# Varying a minibinder against RimP

The target is RimP from Mycoplasmatota, a maturation factor that helps assemble the small ribosomal subunit. Its binding site comprises an exposed strand, a neighboring helix and several loops, including the C-terminal tail.

Target sequence: MDYKQILSQNFKDVIVSAKFIKNDFGETLEVVTTYNDLKDVETISKQISAFLETQTWFTDAHNLEVLSKGVETTLDINNLNEVIGKYIQIKTKKSLYSQNIFQIQLLEDHREKLLGKWNQKGQIRKIWFEKNNILSAELYIKF

Starting binder sequence: GDDDWEIIVGPKDGKEEMTKEEIEEFFKIFPEEAKQVREWLKKNPDKVKFPKGEPPQFRLRRKKR

The two are predicted to dock like this:
Amino acid sequence: MDYKQILSQNFKDVIVSAKFIKNDFGETLEVVTTYNDLKDVETISKQISAFLETQTWFTDAHNLEVLSKGVETTLDINNLNEVIGKYIQIKTKKSLYSQNIFQIQLLEDHREKLLGKWNQKGQIRKIWFEKNNILSAELYIKF
Amino acid sequence: GDDDWEIIVGPKDGKEEMTKEEIEEFFKIFPEEAKQVREWLKKNPDKVKFPKGEPPQFRLRRKKR
Repeated sequence: MDYKQILSQNFKDVIVSAKFIKNDFGETLEVVTTYNDLKDVETISKQISAFLETQTWFTDAHNLEVLSKGVETTLDINNLNEVIGKYIQIKTKKSLYSQNIFQIQLLEDHREKLLGKWNQKGQIRKIWFEKNNILSAELYIKF
Repeated sequence: GDDDWEIIVGPKDGKEEMTKEEIEEFFKIFPEEAKQVREWLKKNPDKVKFPKGEPPQFRLRRKKR
């Protein structure tokens, strides 16, 4: 049964995926949406829950889990002011110090380069990254 | 009332909960998300979990009573 198709008849393009899974909650219909804000996810979750009450294939033995698309961590390399002082991950086009991926604390953002504080195996270094050598940047949060 | 909802802020496969210090750091990094979680908690006390892992995703669970 194509649960995404069934839900999309009522909810259109908001439904990214829908499938039954088994998890710590039990047998669960997992629905991923395009929304990112909790208020939107709450609203659509309650609407989906009400719709499921009309569906014979969704019973009291089933649970519902509705997900946001995910917090956007991708950064615009041309506009990093808002993340000065925060930790970011940089992927480079050409290797620097024999690697292409760096976790740094952003110290300065300039038009053509950025300055990061990098912990190279216990050695703290301040290094410049040319923006034309950056493939991508994202917020780096590891808990 | 109706159904009992809980949010999970974090990866769907996360097992271990964040510490208070980690949650505070998360709120500093994601201030808009933090605002939304705080508003949720005003209406739904203790109805949130913070599993460790990748950057957070909002996940609403409908719990059976």

The 65-residue binder pairs its third strand with the target's backbone at Leu64, Val66 and Ser68, while its first helix rests against target Phe143. All structures and binding outcomes here are computed predictions, not measurements.

Each round mutates the template, meaning the best binder so far. Mutations carry forward only when they improve on it.

## Round 1: Lys52 to Trp, Arg62 to Met

Binder Lys52, in a loop, touches target Phe143. Arg62, in the binder's third strand, meets target Phe58 and hydrogen-bonds to Ser49 and the Leu64 backbone. The variant is expected to be a weaker binder. It has no reliable placement on the target, and either mutation could be responsible.

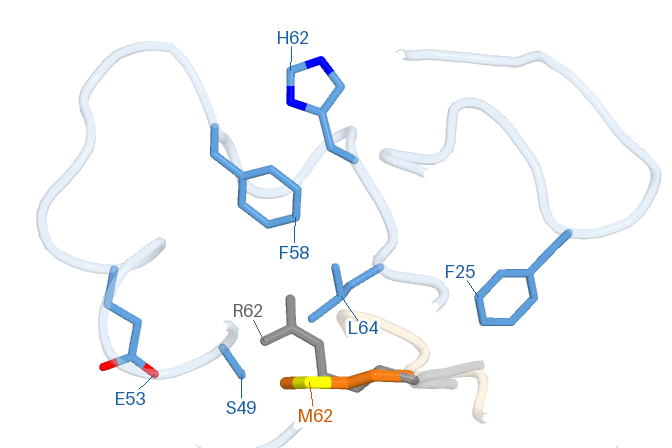
Arg62 to Met near target Ser49, Phe58 and Leu64, with the old side chain gray, the new one orange and target residues blue. Each close-up shows one of several predicted models, with close polar atoms joined by dashes; the description keeps to bonds found in a majority of the models.

## Round 2: Lys43 to Ala, Leu60 to Arg

Lys43, in the binder's second helix, grazes target Glu42, while third-strand Leu60 nestles against target Val41, Glu42 and Ser45. A weaker binder is expected, and its position is uncertain. Arginine may fit poorly where leucine meets the helix, although the two mutations are not separated.

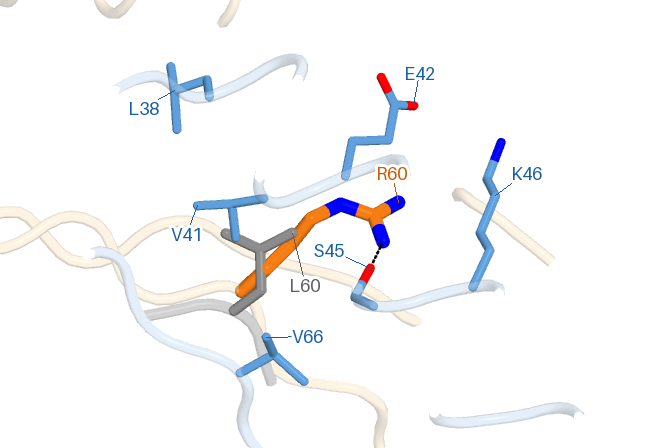
Leu60 to Arg, with target Val41, Glu42 and Ser45.

## Round 3: Phe26 to Thr, Arg62 to Glu

Phe26, in the binder's first helix, lies against target Phe143, and binder Arg62 bonds to target Ser49 and Leu64. Predicted binding is about the same. Glu62 keeps those hydrogen bonds, while Thr26 only brushes the target's tail. Neither the ring nor the positive charge appears essential.

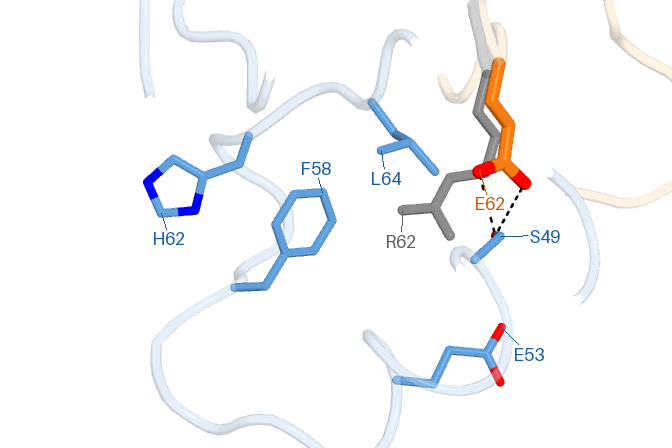
Arg62 to Glu, with target Ser49, Glu53 and Leu64.

## Round 4: Leu60 to Pro, Arg62 to Ser

Binder Leu60 and Arg62 pair with the backbone of target Val66 and Leu64, respectively. This variant is expected to be a far weaker binder. No dependable complex emerges. Proline lacks the amide hydrogen used in strand pairing, a plausible cause, though serine may contribute.

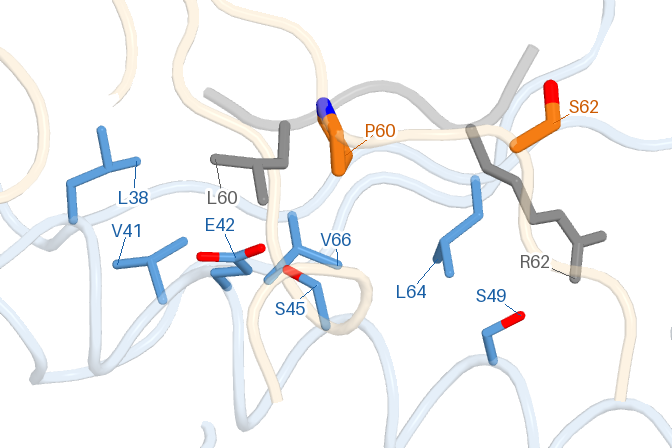
Leu60 to Pro and Arg62 to Ser, laid onto the template's pose beside target Val41, Leu64 and Val66.

## Round 5: Leu60 to Ser, Arg62 to Glu

Both binder residues face the target helix, Leu60 at Val41 and Arg62 at Ser49. The pair is expected to give a weaker binder, whose placement is unresolved. Since Glu62 is tolerated in round 3, losing leucine's hydrophobic bulk is the likelier cause.

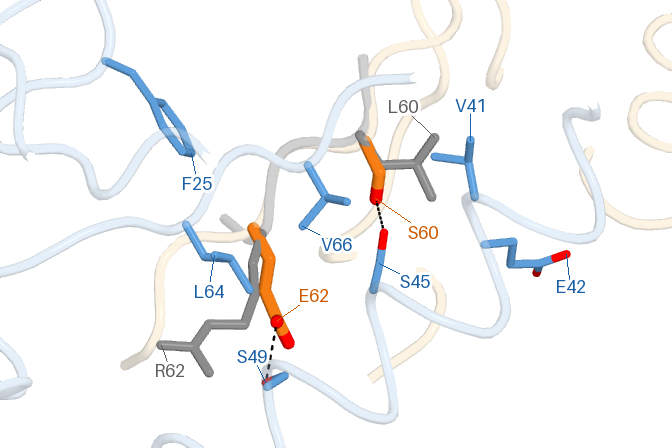
Leu60 to Ser and Arg62 to Glu, with target Val41, Ser45 and Ser49.

## Round 6: Glu22 to Trp

Glu22, in the binder's first helix, leans on target Phe143. The mutant is expected to be a weaker binder. Tryptophan could in principle stack on phenylalanine, but no trustworthy arrangement is found, perhaps because it is too bulky here.

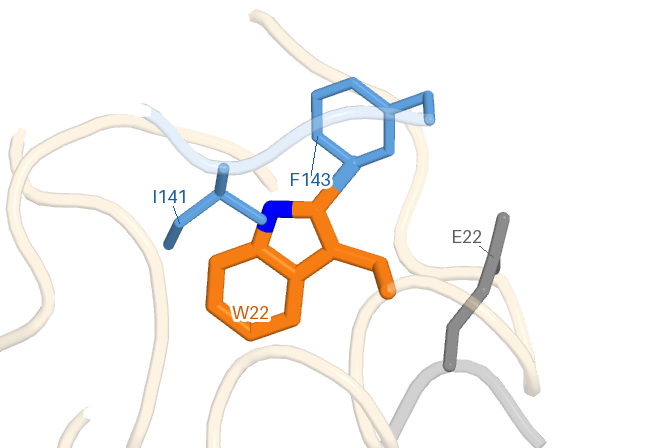
Glu22 to Trp, with target Ile141 and Phe143.

## Round 7: Arg61 to Ile

Arg61, in the binder's third strand, forms salt bridges with target Asp24 and Glu65 and touches Phe25. Expected binding is essentially unchanged. Isoleucine loses the bridges but still meets target Phe25 and Glu65, and binder Lys64 gains a backbone hydrogen bond to target Asn63, which may compensate.

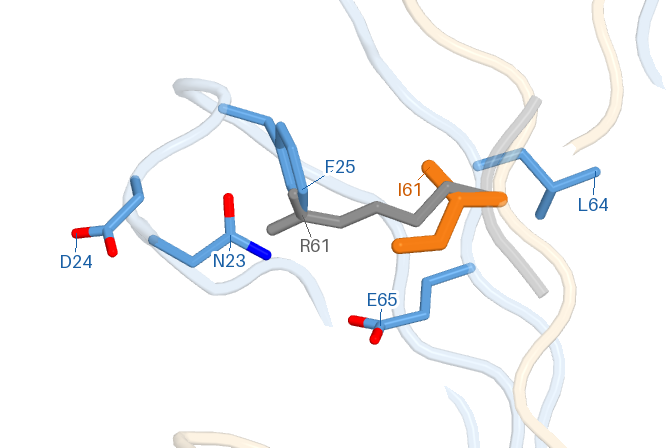
Arg61 to Ile, with target Asp24, Phe25 and Glu65.

## Round 8: Glu22 to Arg

This mutation reverses the charge of binder Glu22, which touches target Phe143. The result is expected to be a weaker binder, without a well-defined bound position. Together with round 6, this suggests that the position prefers a smaller or negatively charged side chain.

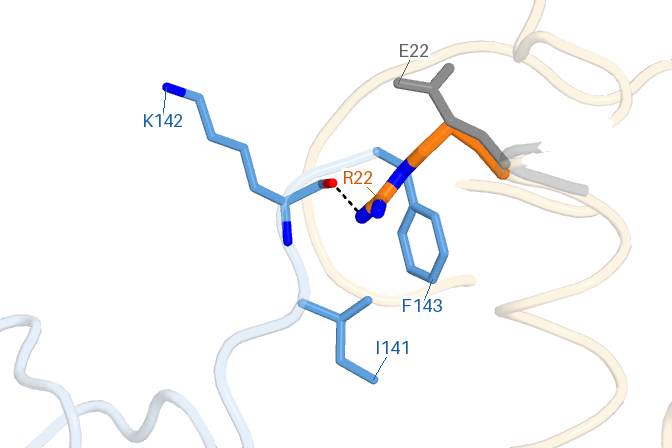
Glu22 to Arg, with target Ile141, Lys142 and Phe143.

## Round 9: Trp40 to Lys, Lys63 to Leu

Trp40, in the binder's second helix, covers target Leu38 and Glu42, and binder loop residue Lys63 touches target Phe25. The variant is expected to be a stronger binder and becomes the template.

Lys40 still meets target Leu38 and adds a salt bridge to Glu42, while Leu63 rests on target Phe25. Binder Lys64 gains hydrogen bonds to target Asp60 and Asn63. Charge pairing, a more hydrophobic partner for Phe25, or both could account for the gain.

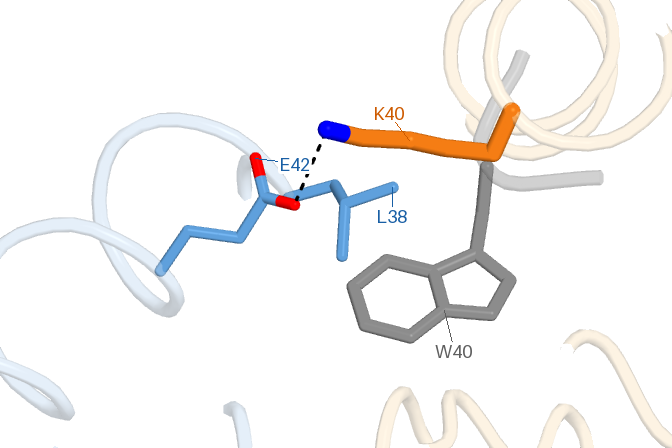
Trp40 to Lys, with target Leu38 and Glu42.

## Round 10: Gly1 to Ser, Phe58 to Tyr

Binder Gly1 has no lasting target contact, while binder Phe58, in the third strand, sits against target Leu38 and Ser68. Binding is predicted to stay about level. Ser1 remains free, and tyrosine keeps the ring's contacts while also reaching target Asn36 and Asp37, so there seems to be room for its hydroxyl.

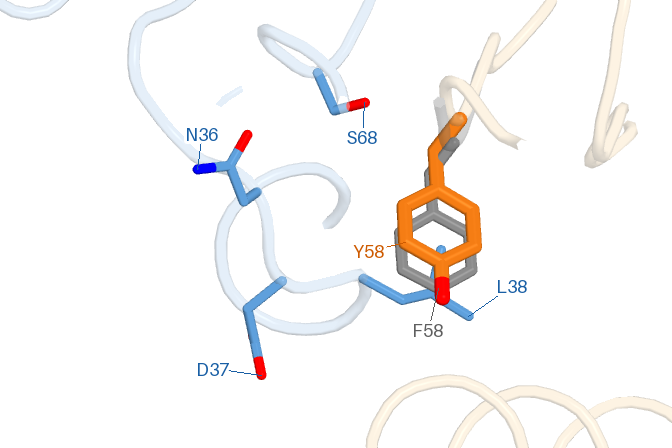
Phe58 to Tyr, with target Asn36, Asp37, Leu38 and Ser68.

## Round 11: Ile29 to Val, Phe58 to Ile

Ile29, in the binder's first helix, touches target Ile141 and Phe143, and binder Phe58 lies on target Leu38 and Ser68. A weaker binder is expected. Val29 loses touch with the tail, and Ile58 keeps its backbone bonds to target Ser68 but no longer packs against it. Either loss of packing could matter.

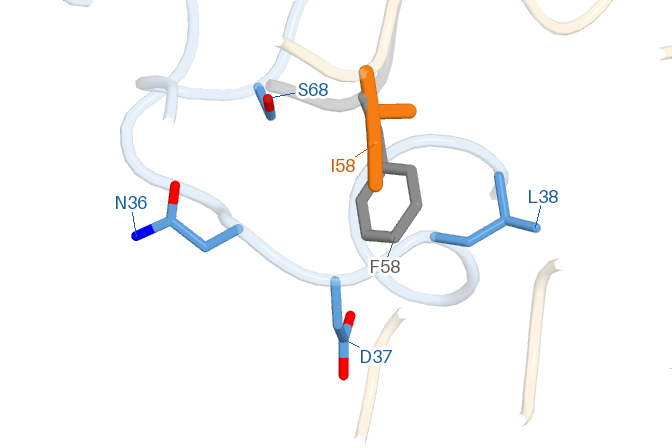
Phe58 to Ile, with target Asp37, Leu38 and Ser68.

## Round 12: Ile7 to Leu, Glu25 to Ser

Ile7, in the binder's first strand, meets target Leu38, and Glu25, in its first helix, meets target Phe143. Little change in binding is expected. Leu7 preserves the hydrophobic contact, while Ser25 gives up a tail contact that appears dispensable.

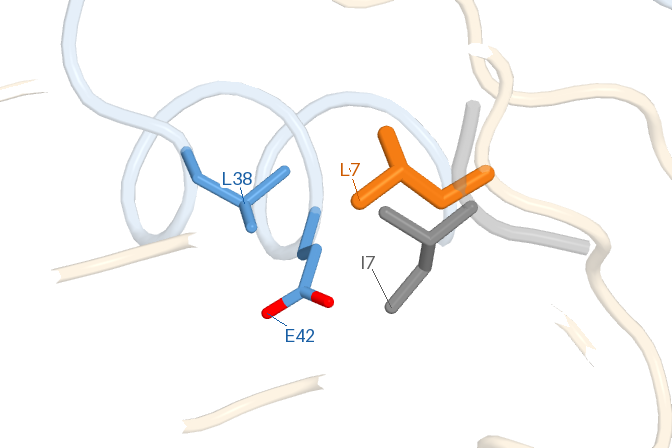
Ile7 to Leu, with target Leu38 and Glu42.

## Round 13: Glu33 to Ile

Glu33, in the binder's second helix, makes no consistent contact with the target. The mutant is expected to be a far stronger binder and becomes the template. Ile33 makes no consistent contact either, and binder Leu63 leaves target Phe25, so the contacts do not explain the gain. Isoleucine might stabilize the binder's own fold.

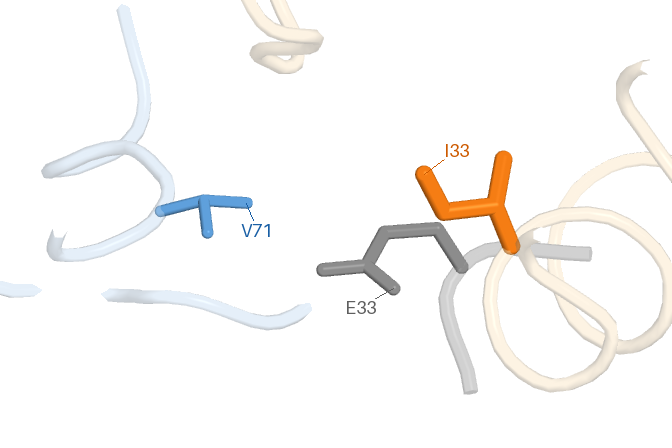
Glu33 to Ile, with target Val71.

## Round 14: Ile29 to Lys, Lys40 to Glu

In this template, binder Ile29 has no stable target partner, and binder Lys40 forms a salt bridge with target Glu42. The variant is expected to bind about equally well. Lys29 touches target Ile141 and Phe143 and hydrogen-bonds to the Lys142 backbone, while Glu40 puts a like charge beside target Glu42. The effects may cancel, or both may be small.

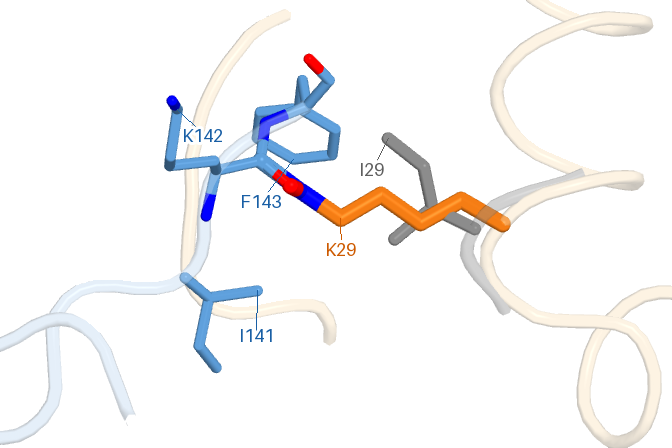
Ile29 to Lys, with target Ile141, Lys142 and Phe143.

## Round 15: Arg61 to Tyr

Binder Arg61 now touches target Phe25 and forms a salt bridge with Glu65. Tyrosine is expected to make a weaker binder. It still touches target Glu65 but loses both the bridge and Phe25. Isoleucine keeps Phe25 and is tolerated on the round 7 template, so packing may matter more than charge here.

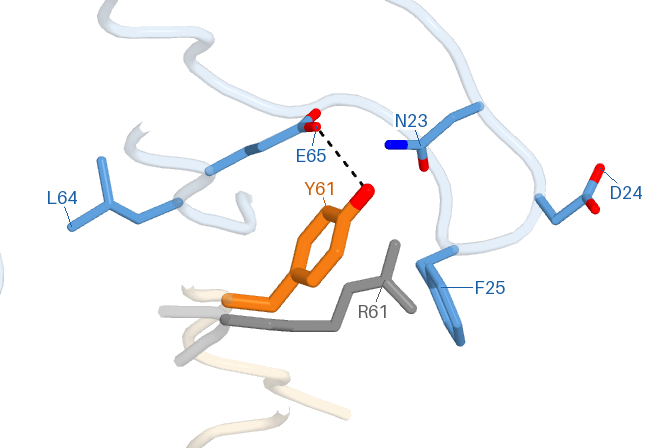
Arg61 to Tyr, with target Asp24, Phe25 and Glu65.

## Round 16: Pro56 to Glu, Arg59 to Asn

Binder loop residue Pro56 rests on target Val71. Third-strand Arg59 lies along target Leu67 and forms a salt bridge with Glu65. The combination is expected to be a weaker binder. Glu56 still meets target Val71 and bonds to its backbone, while Asn59 trades the bridge for a hydrogen bond. Lost charge pairing or lost proline rigidity could be responsible.

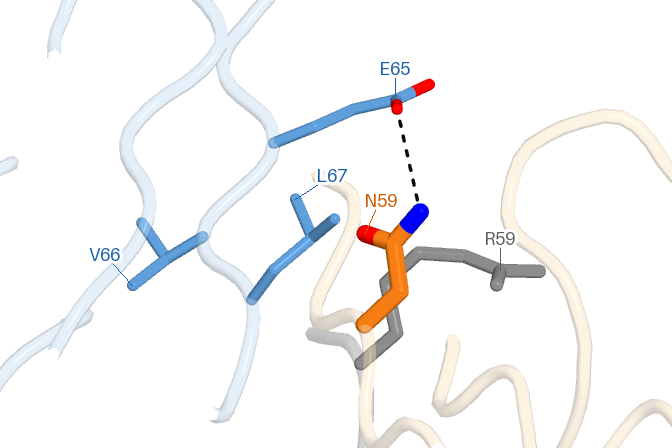
Arg59 to Asn, with target Glu65, Val66 and Leu67.

## Round 17: Gln36 to Phe, Pro55 to Thr

Gln36, in the binder's second helix, touches target Asp37 and hydrogen-bonds to the Leu38 backbone. Binder loop residue Pro55 skims target Thr73. A far weaker binder is expected. Phe36 meets target Leu38 and Lys39 without the hydrogen bond, and Thr55 pairs with the backbone of target Ile141. An unsatisfied backbone group or a rearranged loop may explain the drop.

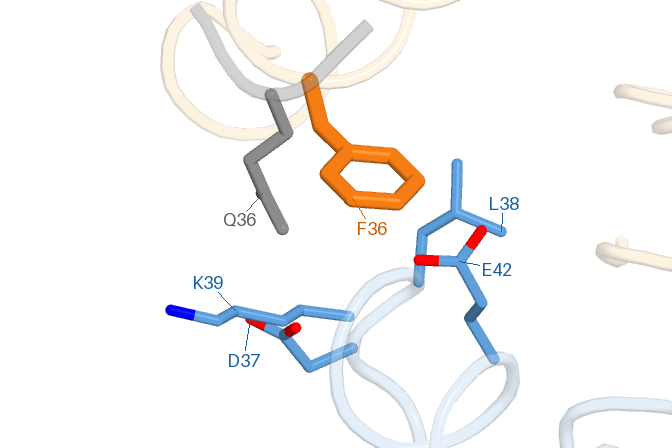
Gln36 to Phe, with target Asp37, Leu38 and Lys39.

## Round 18: Pro51 to Leu, Arg65 to His

Neither Pro51, in the binder's second strand, nor Arg65, at its C-terminus, holds a target contact. The variant is expected to be a stronger binder and becomes the template. The new residues also lack steady partners, but binder Lys12 now touches target Leu67, and binder Lys64 bonds to the backbone of target His62. The benefit may be indirect and cannot be assigned to either mutation.

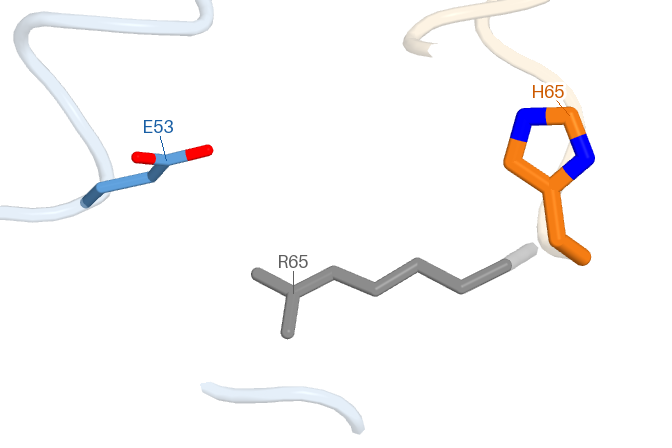
Arg65 to His, with target Glu53.

## The final design

The best design is the round 18 variant, carrying Glu33 to Ile, Trp40 to Lys, Pro51 to Leu, Lys63 to Leu and Arg65 to His. It is expected to be a far stronger binder than the start, and its interface is predicted with confidence.

Final binder sequence: GDDDWEIIVGPKDGKEEMTKEEIEEFFKIFPEIAKQVREKLKKNPDKVKFLKGEPPQFRLRRLKH

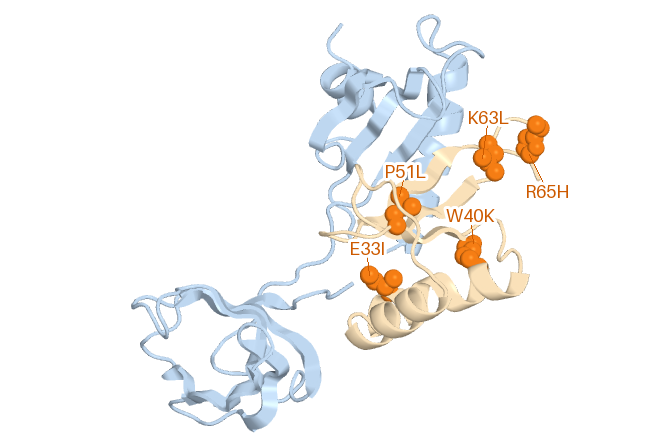
The final complex, with the target pale blue, the binder pale orange and side chains that differ from the start as orange spheres.

## What RimP wants from a binder

The predictions favor a binder strand whose positions 58, 60 and 62 pair with the backbone of target Ser68, Val66 and Leu64. Along it, they favor an aromatic ring at 58, arginine at 59 beside target Glu65, and leucine at 60 against the target helix, though these preferences come from paired mutations. Binder position 61 suits arginine or isoleucine, both of which reach target Phe25, and 62 accepts either charge while bonding to target Ser49.

Elsewhere on the binder, the clearest predicted gain is isoleucine at 33, despite its lack of steady target contact. The predictions also favor glutamate at 22 beside target Phe143, a hydrogen-bonding glutamine at 36, and the pairs Lys40 with Leu63 and Leu51 with His65.

They disfavor tryptophan or arginine at binder position 22 and tyrosine at 61. With less certainty about the individual mutations, they also argue against phenylalanine at 36 combined with threonine at 55, and against serine, arginine or especially proline at 60.